Substitutions at the Interface of an Antibody Fv and a Molluscan Phosphodiesterase

The target was a phosphodiesterase sequence from Mollusca, possibly one domain of the full protein.

Target sequence: MGNGSSFEQAKTVFLEINGKEEKIIFSRHTSSRDIHELIAQAANVNKHAIITLRDRNGAHVSVSPTMPQNTSANPYKVHAKDPPAPTGKI

Starting binder, an antibody Fv with a heavy and a light chain: VH: EVQLVESGGGLVQPGGSLRLSCAASGFNFRFYAIHWVRQAPGKGLEWVASISGGDGSTSYADSVKGRFTISADTSKNTAYLQMNSLRAEDTAVYYCARGPSLGGFLPLLYNRRIYWGQGTLVTVSS VL: DIQMTQSPSSLSASVGDRVTITCRASQSIDDDLAWYQQKPGKAPKLLIYSASRLESGVPSRFSGSRSGTDFTLTISSLQPEDFATYYCQQSKSPWTFGQGTKVEIK

A model of the two together, with the target as the first chain:
């Protein structure tokens, strides 16, 4: 793990998923889609689930490579739910 | 449920070859890595090789570089360890284990649960 | 490579004793440290991951802690089934293991 990679460009983020702490590592080149899919797999939900991250204060954190680093003491809480069904908004 | 099953161990003469398999189930290999770890009789655990499910990148312990090749067939969720030019010191129980994915641009899960197979014995003896 | 220096190499203890095993990493590994129990003829069994997190189904008498690059496995009250060999393992770089601590009945 991490062979040949520089952690100077890597970002570490701590999540709470299903009551357990998770740690993810990614870089500024990592796509939001790949981060989302990893979190969905870790939460044991469909890769198309709506995933919401919230910090210690309940503030929304976007799933993206630009999300702020945090610490193991203050993980982002993960909430996942089915995508909303399409509505007749034409 | 995550499961890992090793196979392919056996008795082989020095200089011979064996191919080990690690059949995995219960997870999407793309975000994980498979590791081979061996334990010689009466000795501790030694990491041997790893392959990332994401980009297929590999790494090897110095003791096996040039002799062992790790590979994977993601459609079968199976990793392989091709062992060539075997030596007596390669005698060990070989375990496969699942850990976080290695390197590349894919995100990684660190030090999550590491799932182990039951091991397969390789004996290299004249 | 990151070295894991584990101590002691062996210890003798009685049922009910508090047992402490330590590992030192040669450089920072954050919380990327696991503890394993292994009995003869069996694969290693995960006890603690992320330095201090108890694996599901592992008795609460096991605990892990970190201070910098020093990591500790504690068994608060040793039970007969706890006589085994224990290993630490870092996963921040290519995996390395401590050399093991054999816990024997006194």
């Amino acid at each position: 793990m991490g062979n040949g990679s520089s952690f100077e460009q890597a970002k570490t983020v701590f999540l709470e998923i299903n009551g357990k702490e998770e740690k993810i590592i990614f870089s500024r080149h990592t796509s939001s889609r790949d981060i989302h899919e990893l979190i969905a797999q870790a939460a044991n939900v469909n890769k198309h689930a709506i995933i919401t991250l919230r910090d210690r204060n309940g503030a929304h954190v976007s799933v993206s490579p630009t999300m702020p680093q945090n610490t193991s003491a203050n993980p982002y809480k993960v909430h996942a739910k089915d995508p909303p069904a399409p509505t007749g908004k034409i | 449920e995550v499961q890992l099953v090793e196979s392919g161990g056996g008795l082989v003469q020095p200089g011979g070859s064996l191919r080990l398999s690690c059949a995995a189930s219960g997870f999407n290999f793309r975000f994980y890595a498979i590791h081979w770890v061996r334990q010689a009789p009466g000795k501790g655990l030694e990491w041997v090789a790893s392959i990332s499910g994401g980009d297929g990148s590999t790494s090897y312990a110095d003791s096996v570089k040039g002799r062992f090749t790790i590979s994977a067939d993601t459609s079968k969720n199976t990793a392989y360890l091709q062992m060539n030019s075997l030596r007596a010191e390669d005698t060990a129980v070989y375990y496969c284990a699942r850990g976080p994915s290695l390197g590349g641009f894919l995100p990684l899960l660190y030090n999550r649960r590491i799932y182990w197979g039951q091991g397969t014995l390789v004996t290299v003896s004249s | 490579d990151i070295q894991m220096t584990q101590s002691p190499s062996s210890l003798s203890a009685s049922v009910g004793d508090r047992v402490t095993i330590t590992c030192r990493a040669s450089q920072s590994i954050d919380d990327d440290l696991a503890w394993y129990q292994q009995k003869p003829g069996k694969a290693p069994k995960l006890l603690i991951y992320s330095a201090s997190r108890l694996e599901s189904g592992v008795p609460s008498r096991f605990s892990g802690s970190r201070s910098g690059t020093d990591f500790t496995l504690t068994i608060s009250s040793l039970q007969p089934e706890d006589f085994a060999t224990y290993y630490c393992q870092q996963s921040k770089s290519p995996w390395t293991f401590g050399q093991g601590t054999k816990v024997e009945i006194k």

Residues are numbered sequentially along each chain. Structures and outcomes alike were computed, not measured, so experiments might disagree with them.

The site combined a target helix, including Asp34, Glu37, Leu38 and Gln41, with a neighboring strand running from Lys20 to Phe26. In the starting design, heavy-chain Arg30 formed salt bridges with target Asp34 and Glu37, while heavy-chain Phe31 packed against Glu37 and Leu38. The third heavy-chain loop lay along the strand, where the backbones of Leu108 and Tyr110 hydrogen-bonded to those of target Ile25 and Lys23. Light-chain Arg53 paired with target Glu21. Each design below was compared with the reference, meaning the best design so far; at the outset this was the starting binder.

1. The first design combined the heavy-chain substitutions N28G, Y32W and L108Y. Asn28 had made a backbone hydrogen bond to target Gln41, Tyr32 had packed on the same glutamine, and Leu108 had packed on Ile25. With all three in place, engagement with the target was predicted to be enhanced, and the design became the reference. Gly28 kept only a marginal contact with Gln41, whereas Trp32 hydrogen-bonded to it. Tyr108 retained both the packing on Ile25 and the backbone pairing. The larger aromatic surfaces probably helped, though the three contributions cannot be separated.

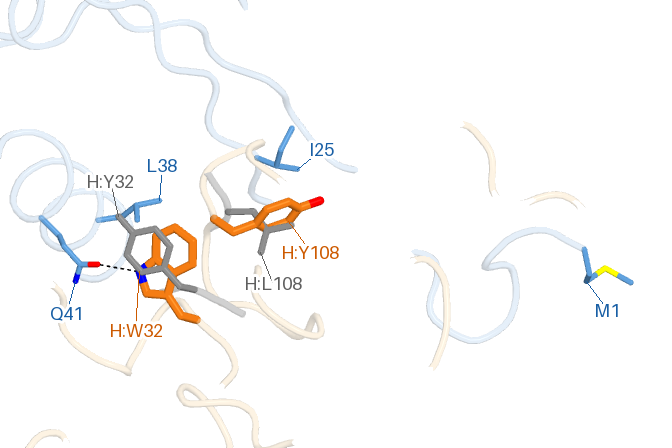
Heavy-chain L108Y and Y32W near target Met1, Ile25, Leu38 and Gln41, with old side chains in gray, new ones in orange and target residues in blue. Each close-up shows one of several predicted models, with close polar atoms joined by dashes; the text follows the consensus of the predictions, so the two can differ.

2. The next design paired heavy-chain P107I with I114V. Pro107 packed against target Thr30, Asp34, Ile35 and Leu38; Ile114 had no steady contact with the target. The model suggested that the pair strongly hindered recognition, and the reference was kept. The variant's pose was too uncertain for its contacts to be read. Isoleucine is also nonpolar, so the loss of proline's rigidity may have mattered, but the two substitutions were not tested apart.

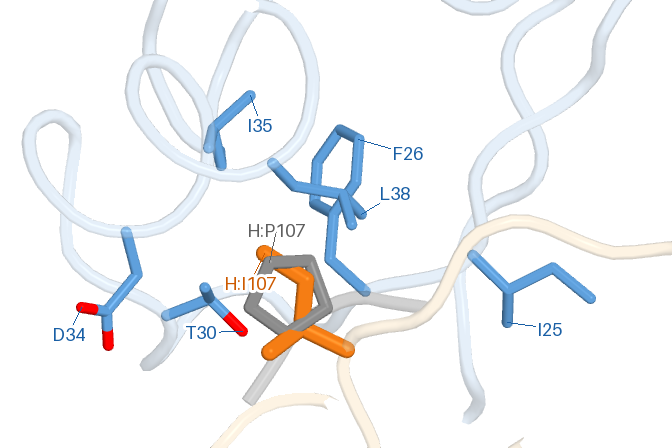
Heavy-chain P107I near target Ile25, Phe26, Thr30, Asp34, Ile35 and Leu38.

3. Heavy-chain R30P, Y108R and Y110A were then introduced together. Arg30 bridged to target Asp34 and Glu37, with Arg33, a like charge, close by. Tyr108 packed on Ile25, and Tyr110 on Lys23 and Ile25. Against the target, the combination made for a much worse binder by prediction, so the reference stood. No reliable contacts could be assigned. A plausible factor was the removal of a positive charge facing acidic residues, although any of the three could have contributed.

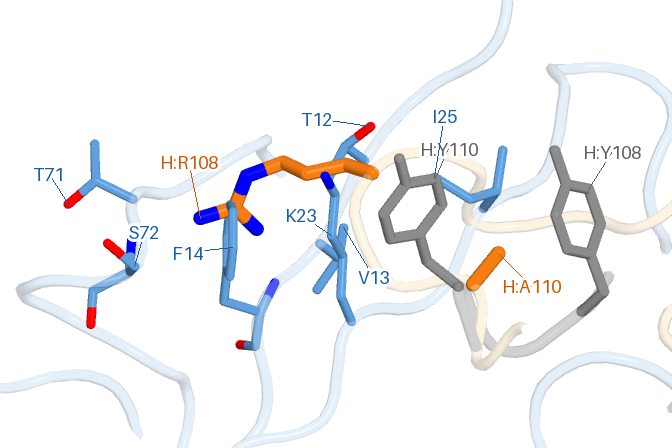
Heavy-chain Y108R and Y110A, laid onto the earlier design's pose, near target Thr12, Val13, Phe14, Lys23, Ile25, Thr71 and Ser72.

4. Another triple design carried heavy-chain P107D, Y108R and Y110M. It altered the proline packed on the target helix and the two tyrosines lying along the strand at Ile25 and Lys23. This variant was predicted to be a far weaker binder than the reference, which was retained. Its interface could not be placed with confidence. Asp107 would have brought negative charge to a spot beside target Asp34, a likely source of repulsion, but the effects remained entangled.

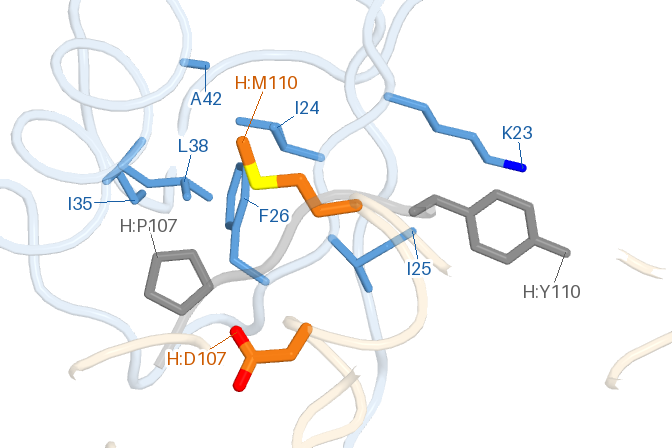
Heavy-chain P107D and Y110M, laid onto the earlier design's pose, near target Lys23, Ile24, Ile25, Phe26, Ile35, Leu38 and Ala42.

5. A single heavy-chain substitution followed, N111Y. Asn111 sat in the third loop without steady contact with the target. Under N111Y, the interface was predicted to become stronger, and the design became the new reference. Tyr111 hydrogen-bonded to target Glu21 and packed on Glu21, Glu22 and Lys23, while Arg30 lost its salt bridge with Glu37 and kept the one with Asp34. The aromatic ring probably gained more along the strand than was given up at the helix.

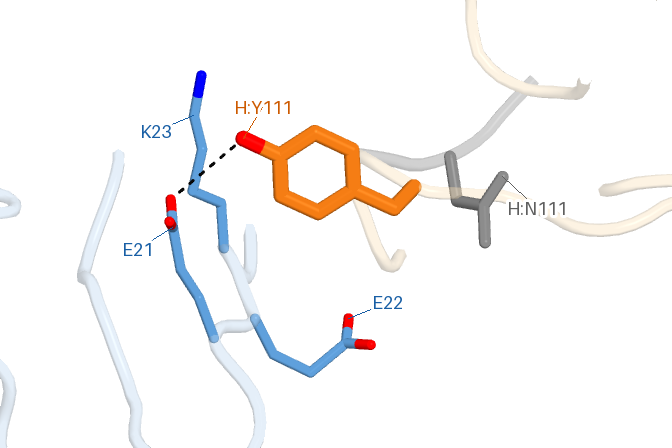
Heavy-chain N111Y near target Glu21, Glu22 and Lys23.

6. Heavy-chain R30Y and Y111K were combined next. Arg30 held its salt bridge with target Asp34, and Tyr111 covered Glu21, Glu22 and Lys23. With both changes, the overall complex seemed much more loosely bound in the prediction, and the reference did not change. The model gave no dependable view of the new contacts. Tyrosine cannot replace arginine's charge opposite Asp34, which may explain part of the loss; the share due to Lys111 was unresolved.

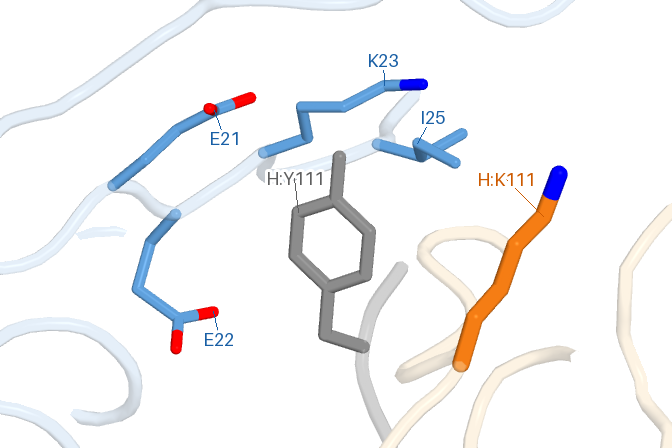
Heavy-chain Y111K, laid onto the earlier design's pose, near target Glu21, Glu22, Lys23 and Ile25.

7. Heavy-chain F31R was tested alone. Phe31 packed on target Asp34, Glu37, Leu38 and Gln41. Once the binder took on F31R, its engagement with the target was predicted to be severely impaired, and the reference remained. Arg31 did form salt bridges with Asp34 and Glu37, but its packing shrank to Glu37. Trp32 exchanged its hydrogen bond with Gln41 for packing, and Phe105 lost its backbone hydrogen bond to Thr30. The new charge pairs apparently did not repay the lost nonpolar contact with Leu38.

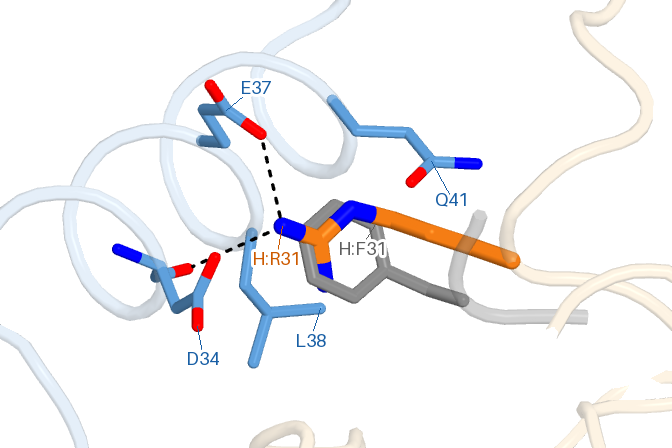
Heavy-chain F31R near target Asp34, Glu37, Leu38 and Gln41.

8. Three heavy-chain loop residues changed together in P107F, L109W and Y110V. Pro107 packed on target Ile24, Thr30, Asp34, Ile35 and Leu38, Leu109 on Leu38 and Ala42, and Tyr110 on Lys23 and Ile25. The model suggested that this set greatly hindered recognition of the target, leaving the reference in place. Contacts could not be read from the uncertain pose. Phenylalanine and tryptophan may have been too bulky for the space available, but no single change could be blamed.

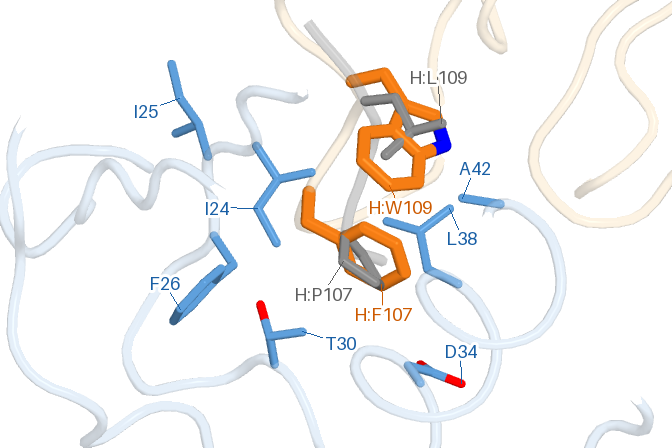
Heavy-chain P107F and L109W near target Ile24, Ile25, Phe26, Thr30, Asp34, Leu38 and Ala42.

9. Heavy-chain R30N and Y108S came as a pair. The first replaced the partner of target Asp34; the second replaced the ring packed on Ile25. Against the target, the pair made for a much worse predicted binder, and the reference was unchanged. The interface was again not confidently modelled. Asparagine is neutral and serine is small, so both charge pairing and packing may have suffered, in proportions this design could not reveal.

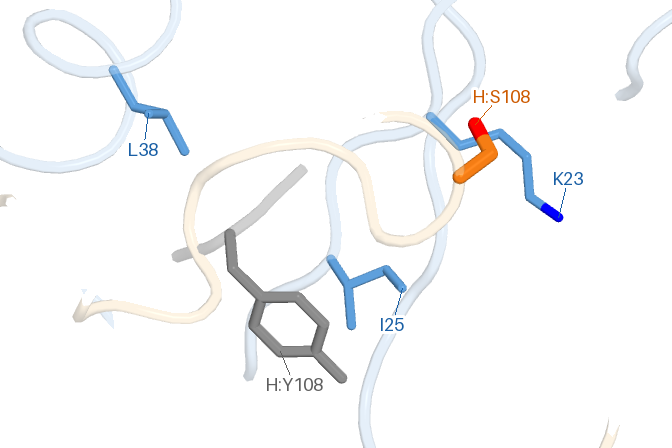
Heavy-chain Y108S, laid onto the earlier design's pose, near target Lys23, Ile25 and Leu38.

10. Heavy-chain R30N was then examined by itself, with Arg30 again starting from its salt bridge to target Asp34. The variant was predicted to be a far weaker binder than the reference, which was kept. The binder shifted on the target, leaving Asn30 with only a slight contact at Phe7. Because nothing else was altered, the result pointed to position 30 directly: losing the positive charge that paired with Asp34 was the likely cause.

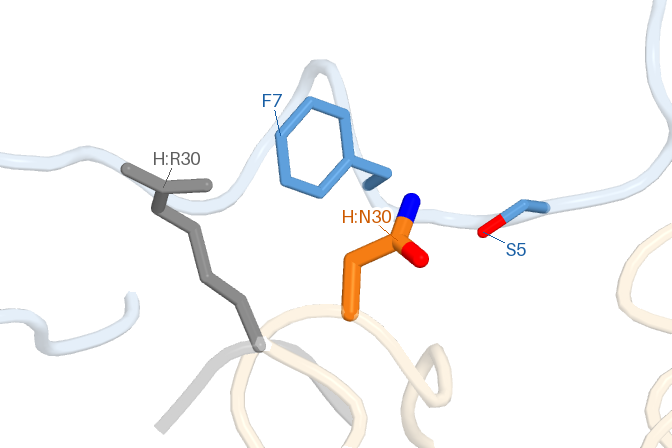
Heavy-chain R30N near target Ser5 and Phe7, with the old binder laid onto the new pose.

11. Heavy-chain Y110S was another single substitution. Tyr110 packed on target Lys23 and Ile25 and paired with Lys23 through its backbone. Under Y110S, the interface was predicted to become neither clearly stronger nor weaker, so the reference was retained. Ser110 kept the backbone pairing and still touched both residues, while the side chain of Arg113 gained a hydrogen bond to the backbone of Glu21. The tyrosine ring was therefore probably not essential here.

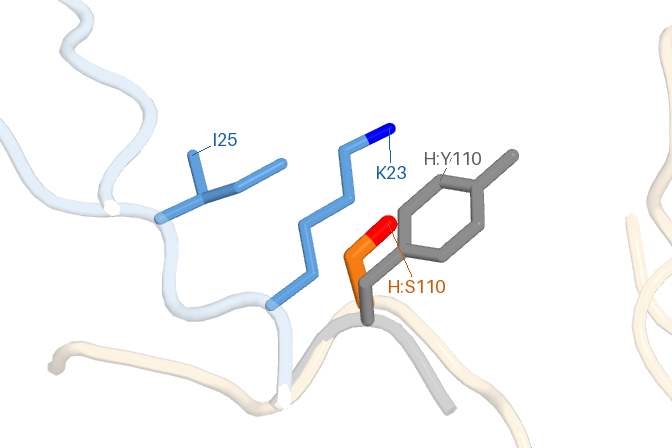
Heavy-chain Y110S near target Lys23 and Ile25.

12. The next design joined heavy-chain F105A, L106Y and Y111A. Phe105 packed on target His29 and made a backbone hydrogen bond to Thr30, Leu106 had only slight contacts, and Tyr111 covered Glu21, Glu22 and Lys23. With these changes, the overall complex seemed far more loosely bound by prediction, and the reference held. Tyr106 packed on Ala10, Ile25 and Phe26, and Arg30 regained Glu37, but both alanines lacked steady contact. The loss of two aromatic side chains probably outweighed those gains.

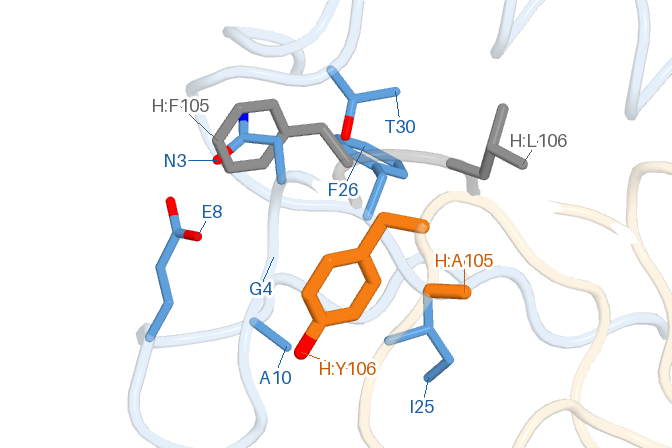
Heavy-chain L106Y and F105A near target Asn3, Gly4, Glu8, Ala10, Ile25, Phe26 and Thr30.

13. Heavy-chain R30G and Y108N again altered the residues facing target Asp34 and Ile25. With both in the binder, engagement was predicted to be severely impaired, and the reference stayed. The model could not settle the variant's contacts. Glycine offers no charge for Asp34, a sufficient explanation in light of R30N alone, so the effect of Asn108 remained unknown.

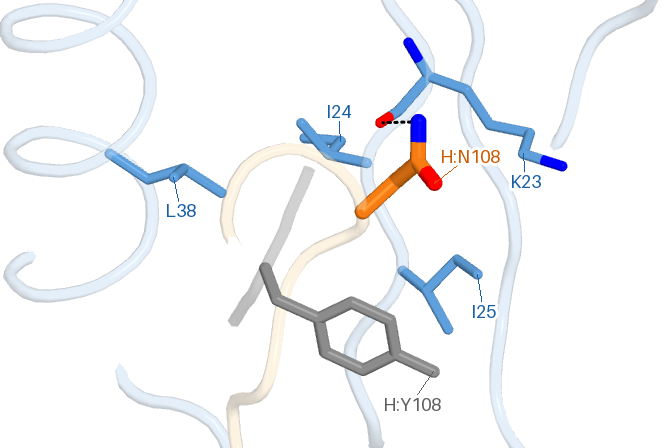
Heavy-chain Y108N near target Lys23, Ile24, Ile25 and Leu38.

14. Heavy-chain F105Y, L109P and Y111F were combined. Phe105 contacted target His29 and Thr30, Leu109 packed on Leu38 and Ala42, and Tyr111 both packed on the strand and hydrogen-bonded to Glu21. The model suggested that the trio strongly hindered recognition, so the reference was not replaced. Tyr105 preserved the earlier contacts, but Pro109 lost Ala42, Phe111 reached only Glu22, and the pose shifted. Reduced packing at positions 109 and 111 may have contributed, though neither was isolated.

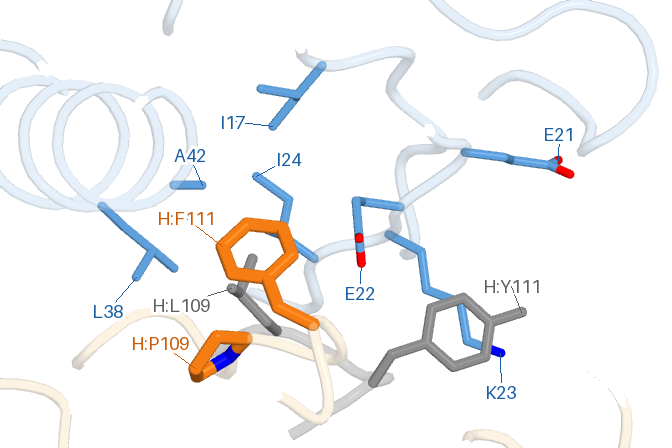
Heavy-chain Y111F and L109P near target Ile17, Glu21, Glu22, Lys23, Ile24, Leu38 and Ala42.

15. Heavy-chain F31Y and Y111W exchanged one aromatic residue for another at two positions. Phe31 packed on target Asp34, Glu37, Leu38 and Gln41; Tyr111 lay against Glu21, Glu22 and Lys23. Against the target, the pair made for an essentially unchanged binder by prediction, and the reference was kept. Tyr31 hydrogen-bonded to Asp34 and Glu37 but no longer packed on Gln41. Trp111 kept its strand packing and added Phe14, without the hydrogen bond to Glu21. Conserved aromatic character probably accounted for the similar result.

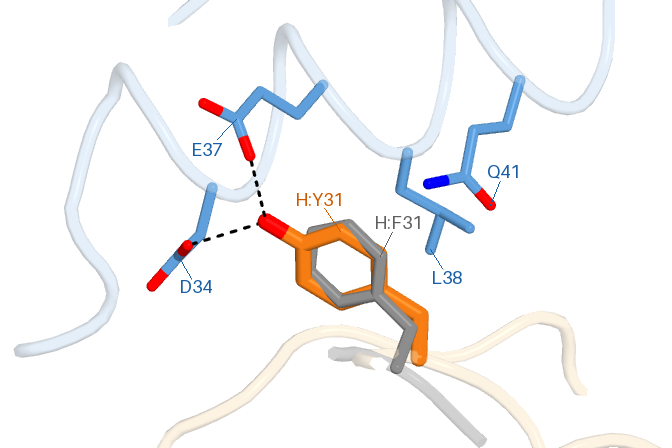
Heavy-chain F31Y near target Asp34, Glu37, Leu38 and Gln41.

16. Heavy-chain Y110N and Y111R changed adjacent residues in the third loop. Tyr110 contacted target Lys23 and Ile25, and Tyr111 packed on Glu21, Glu22 and Lys23. The variant was predicted to be a far weaker binder than the reference, which remained in place. Asn110 preserved its predecessor's contacts, while Arg111 formed a salt bridge with Glu22 but lost the broader packing. That loss was the likelier cause, although the pair was not separated.

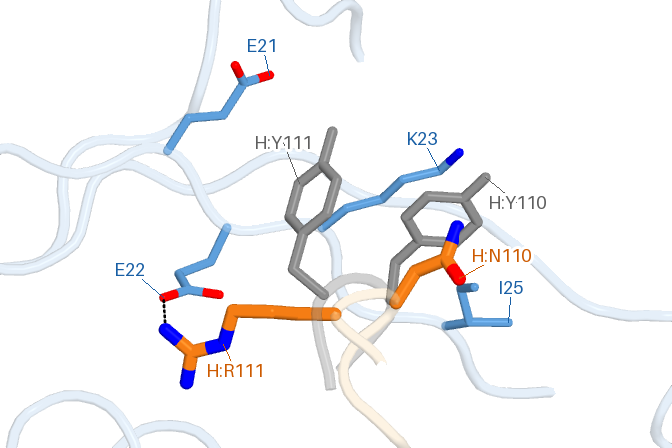
Heavy-chain Y110N and Y111R near target Glu21, Glu22, Lys23 and Ile25.

17. Heavy-chain G103Y and Y110L were introduced together. Gly103 had no steady contact with the target, while Tyr110 packed on Lys23 and Ile25. Under the pair, the interface was predicted to become stronger, and the design became the reference. Tyr103 still made no steady contact. Leu110 kept its backbone pairing and its packing on Lys23 but gave up Ile25. Nearby, Leu109 gained Glu22 and Ile24, and Phe27 took over packing on Gln41 from Phe31. The added nonpolar contact at Leu109 may have helped, but the contacts did not show how credit should be divided.

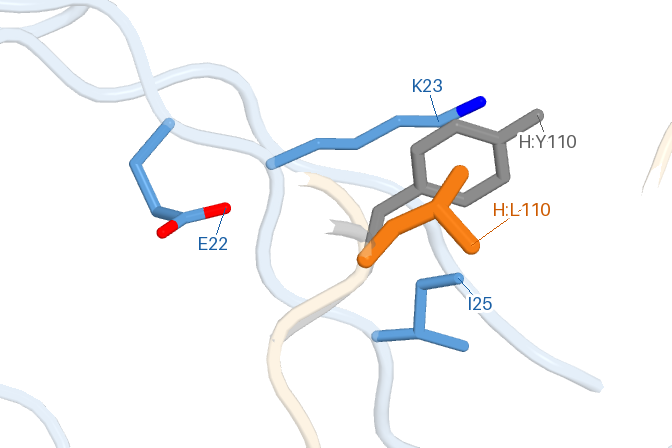
Heavy-chain Y110L near target Glu22, Lys23 and Ile25.

This last design was the best overall, with predicted binding far better than that of the starting binder. It carried the heavy-chain substitutions N28G, Y32W, G103Y, L108Y, Y110L and N111Y.

Final binder: VH: EVQLVESGGGLVQPGGSLRLSCAASGFGFRFWAIHWVRQAPGKGLEWVASISGGDGSTSYADSVKGRFTISADTSKNTAYLQMNSLRAEDTAVYYCARGPSLYGFLPYLLYRRIYWGQGTLVTVSS VL: DIQMTQSPSSLSASVGDRVTITCRASQSIDDDLAWYQQKPGKAPKLLIYSASRLESGVPSRFSGSRSGTDFTLTISSLQPEDFATYYCQQSKSPWTFGQGTKVEIK

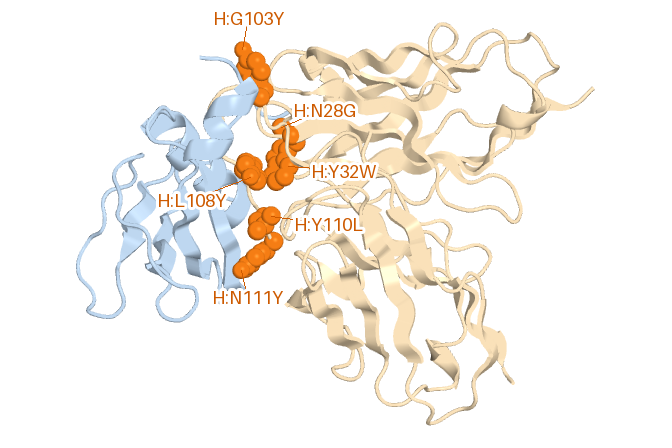
The whole final complex, with the target in pale blue, the binder in pale orange and the side chains that differ from the start shown as orange spheres.

Taken together, the predictions favor a binder that serves both the acidic, partly nonpolar helix and the neighboring strand. Heavy-chain position 30 calls for arginine opposite target Asp34: asparagine alone was costly, and every other replacement there appeared in a failing combination. Position 31 favors an aromatic side chain against Leu38 and its neighbors; phenylalanine served well, tyrosine was tolerated alongside Y111W, and arginine failed despite its salt bridges.

Along the strand, position 111 favors a broad aromatic residue over Glu21, Glu22 and Lys23. Tyrosine helped on its own and tryptophan was tolerated in a pair, whereas lysine, arginine, alanine and phenylalanine appeared only in failing combinations. Position 110 is more permissive, since its backbone pairing with Lys23 survived several side chains: serine was neutral alone, and leucine belonged to an improved pair.

The evidence is less certain elsewhere. Keeping Pro107 and Leu109 as nonpolar contacts, and Tyr108 against Ile25, is the cautious choice, because their replacements failed only in company. Trp32 came with an improved trio and likewise lacks a test of its own. Overall, the predictions advise against giving up the charge facing Asp34, or trading aromatic packing for new charge pairs.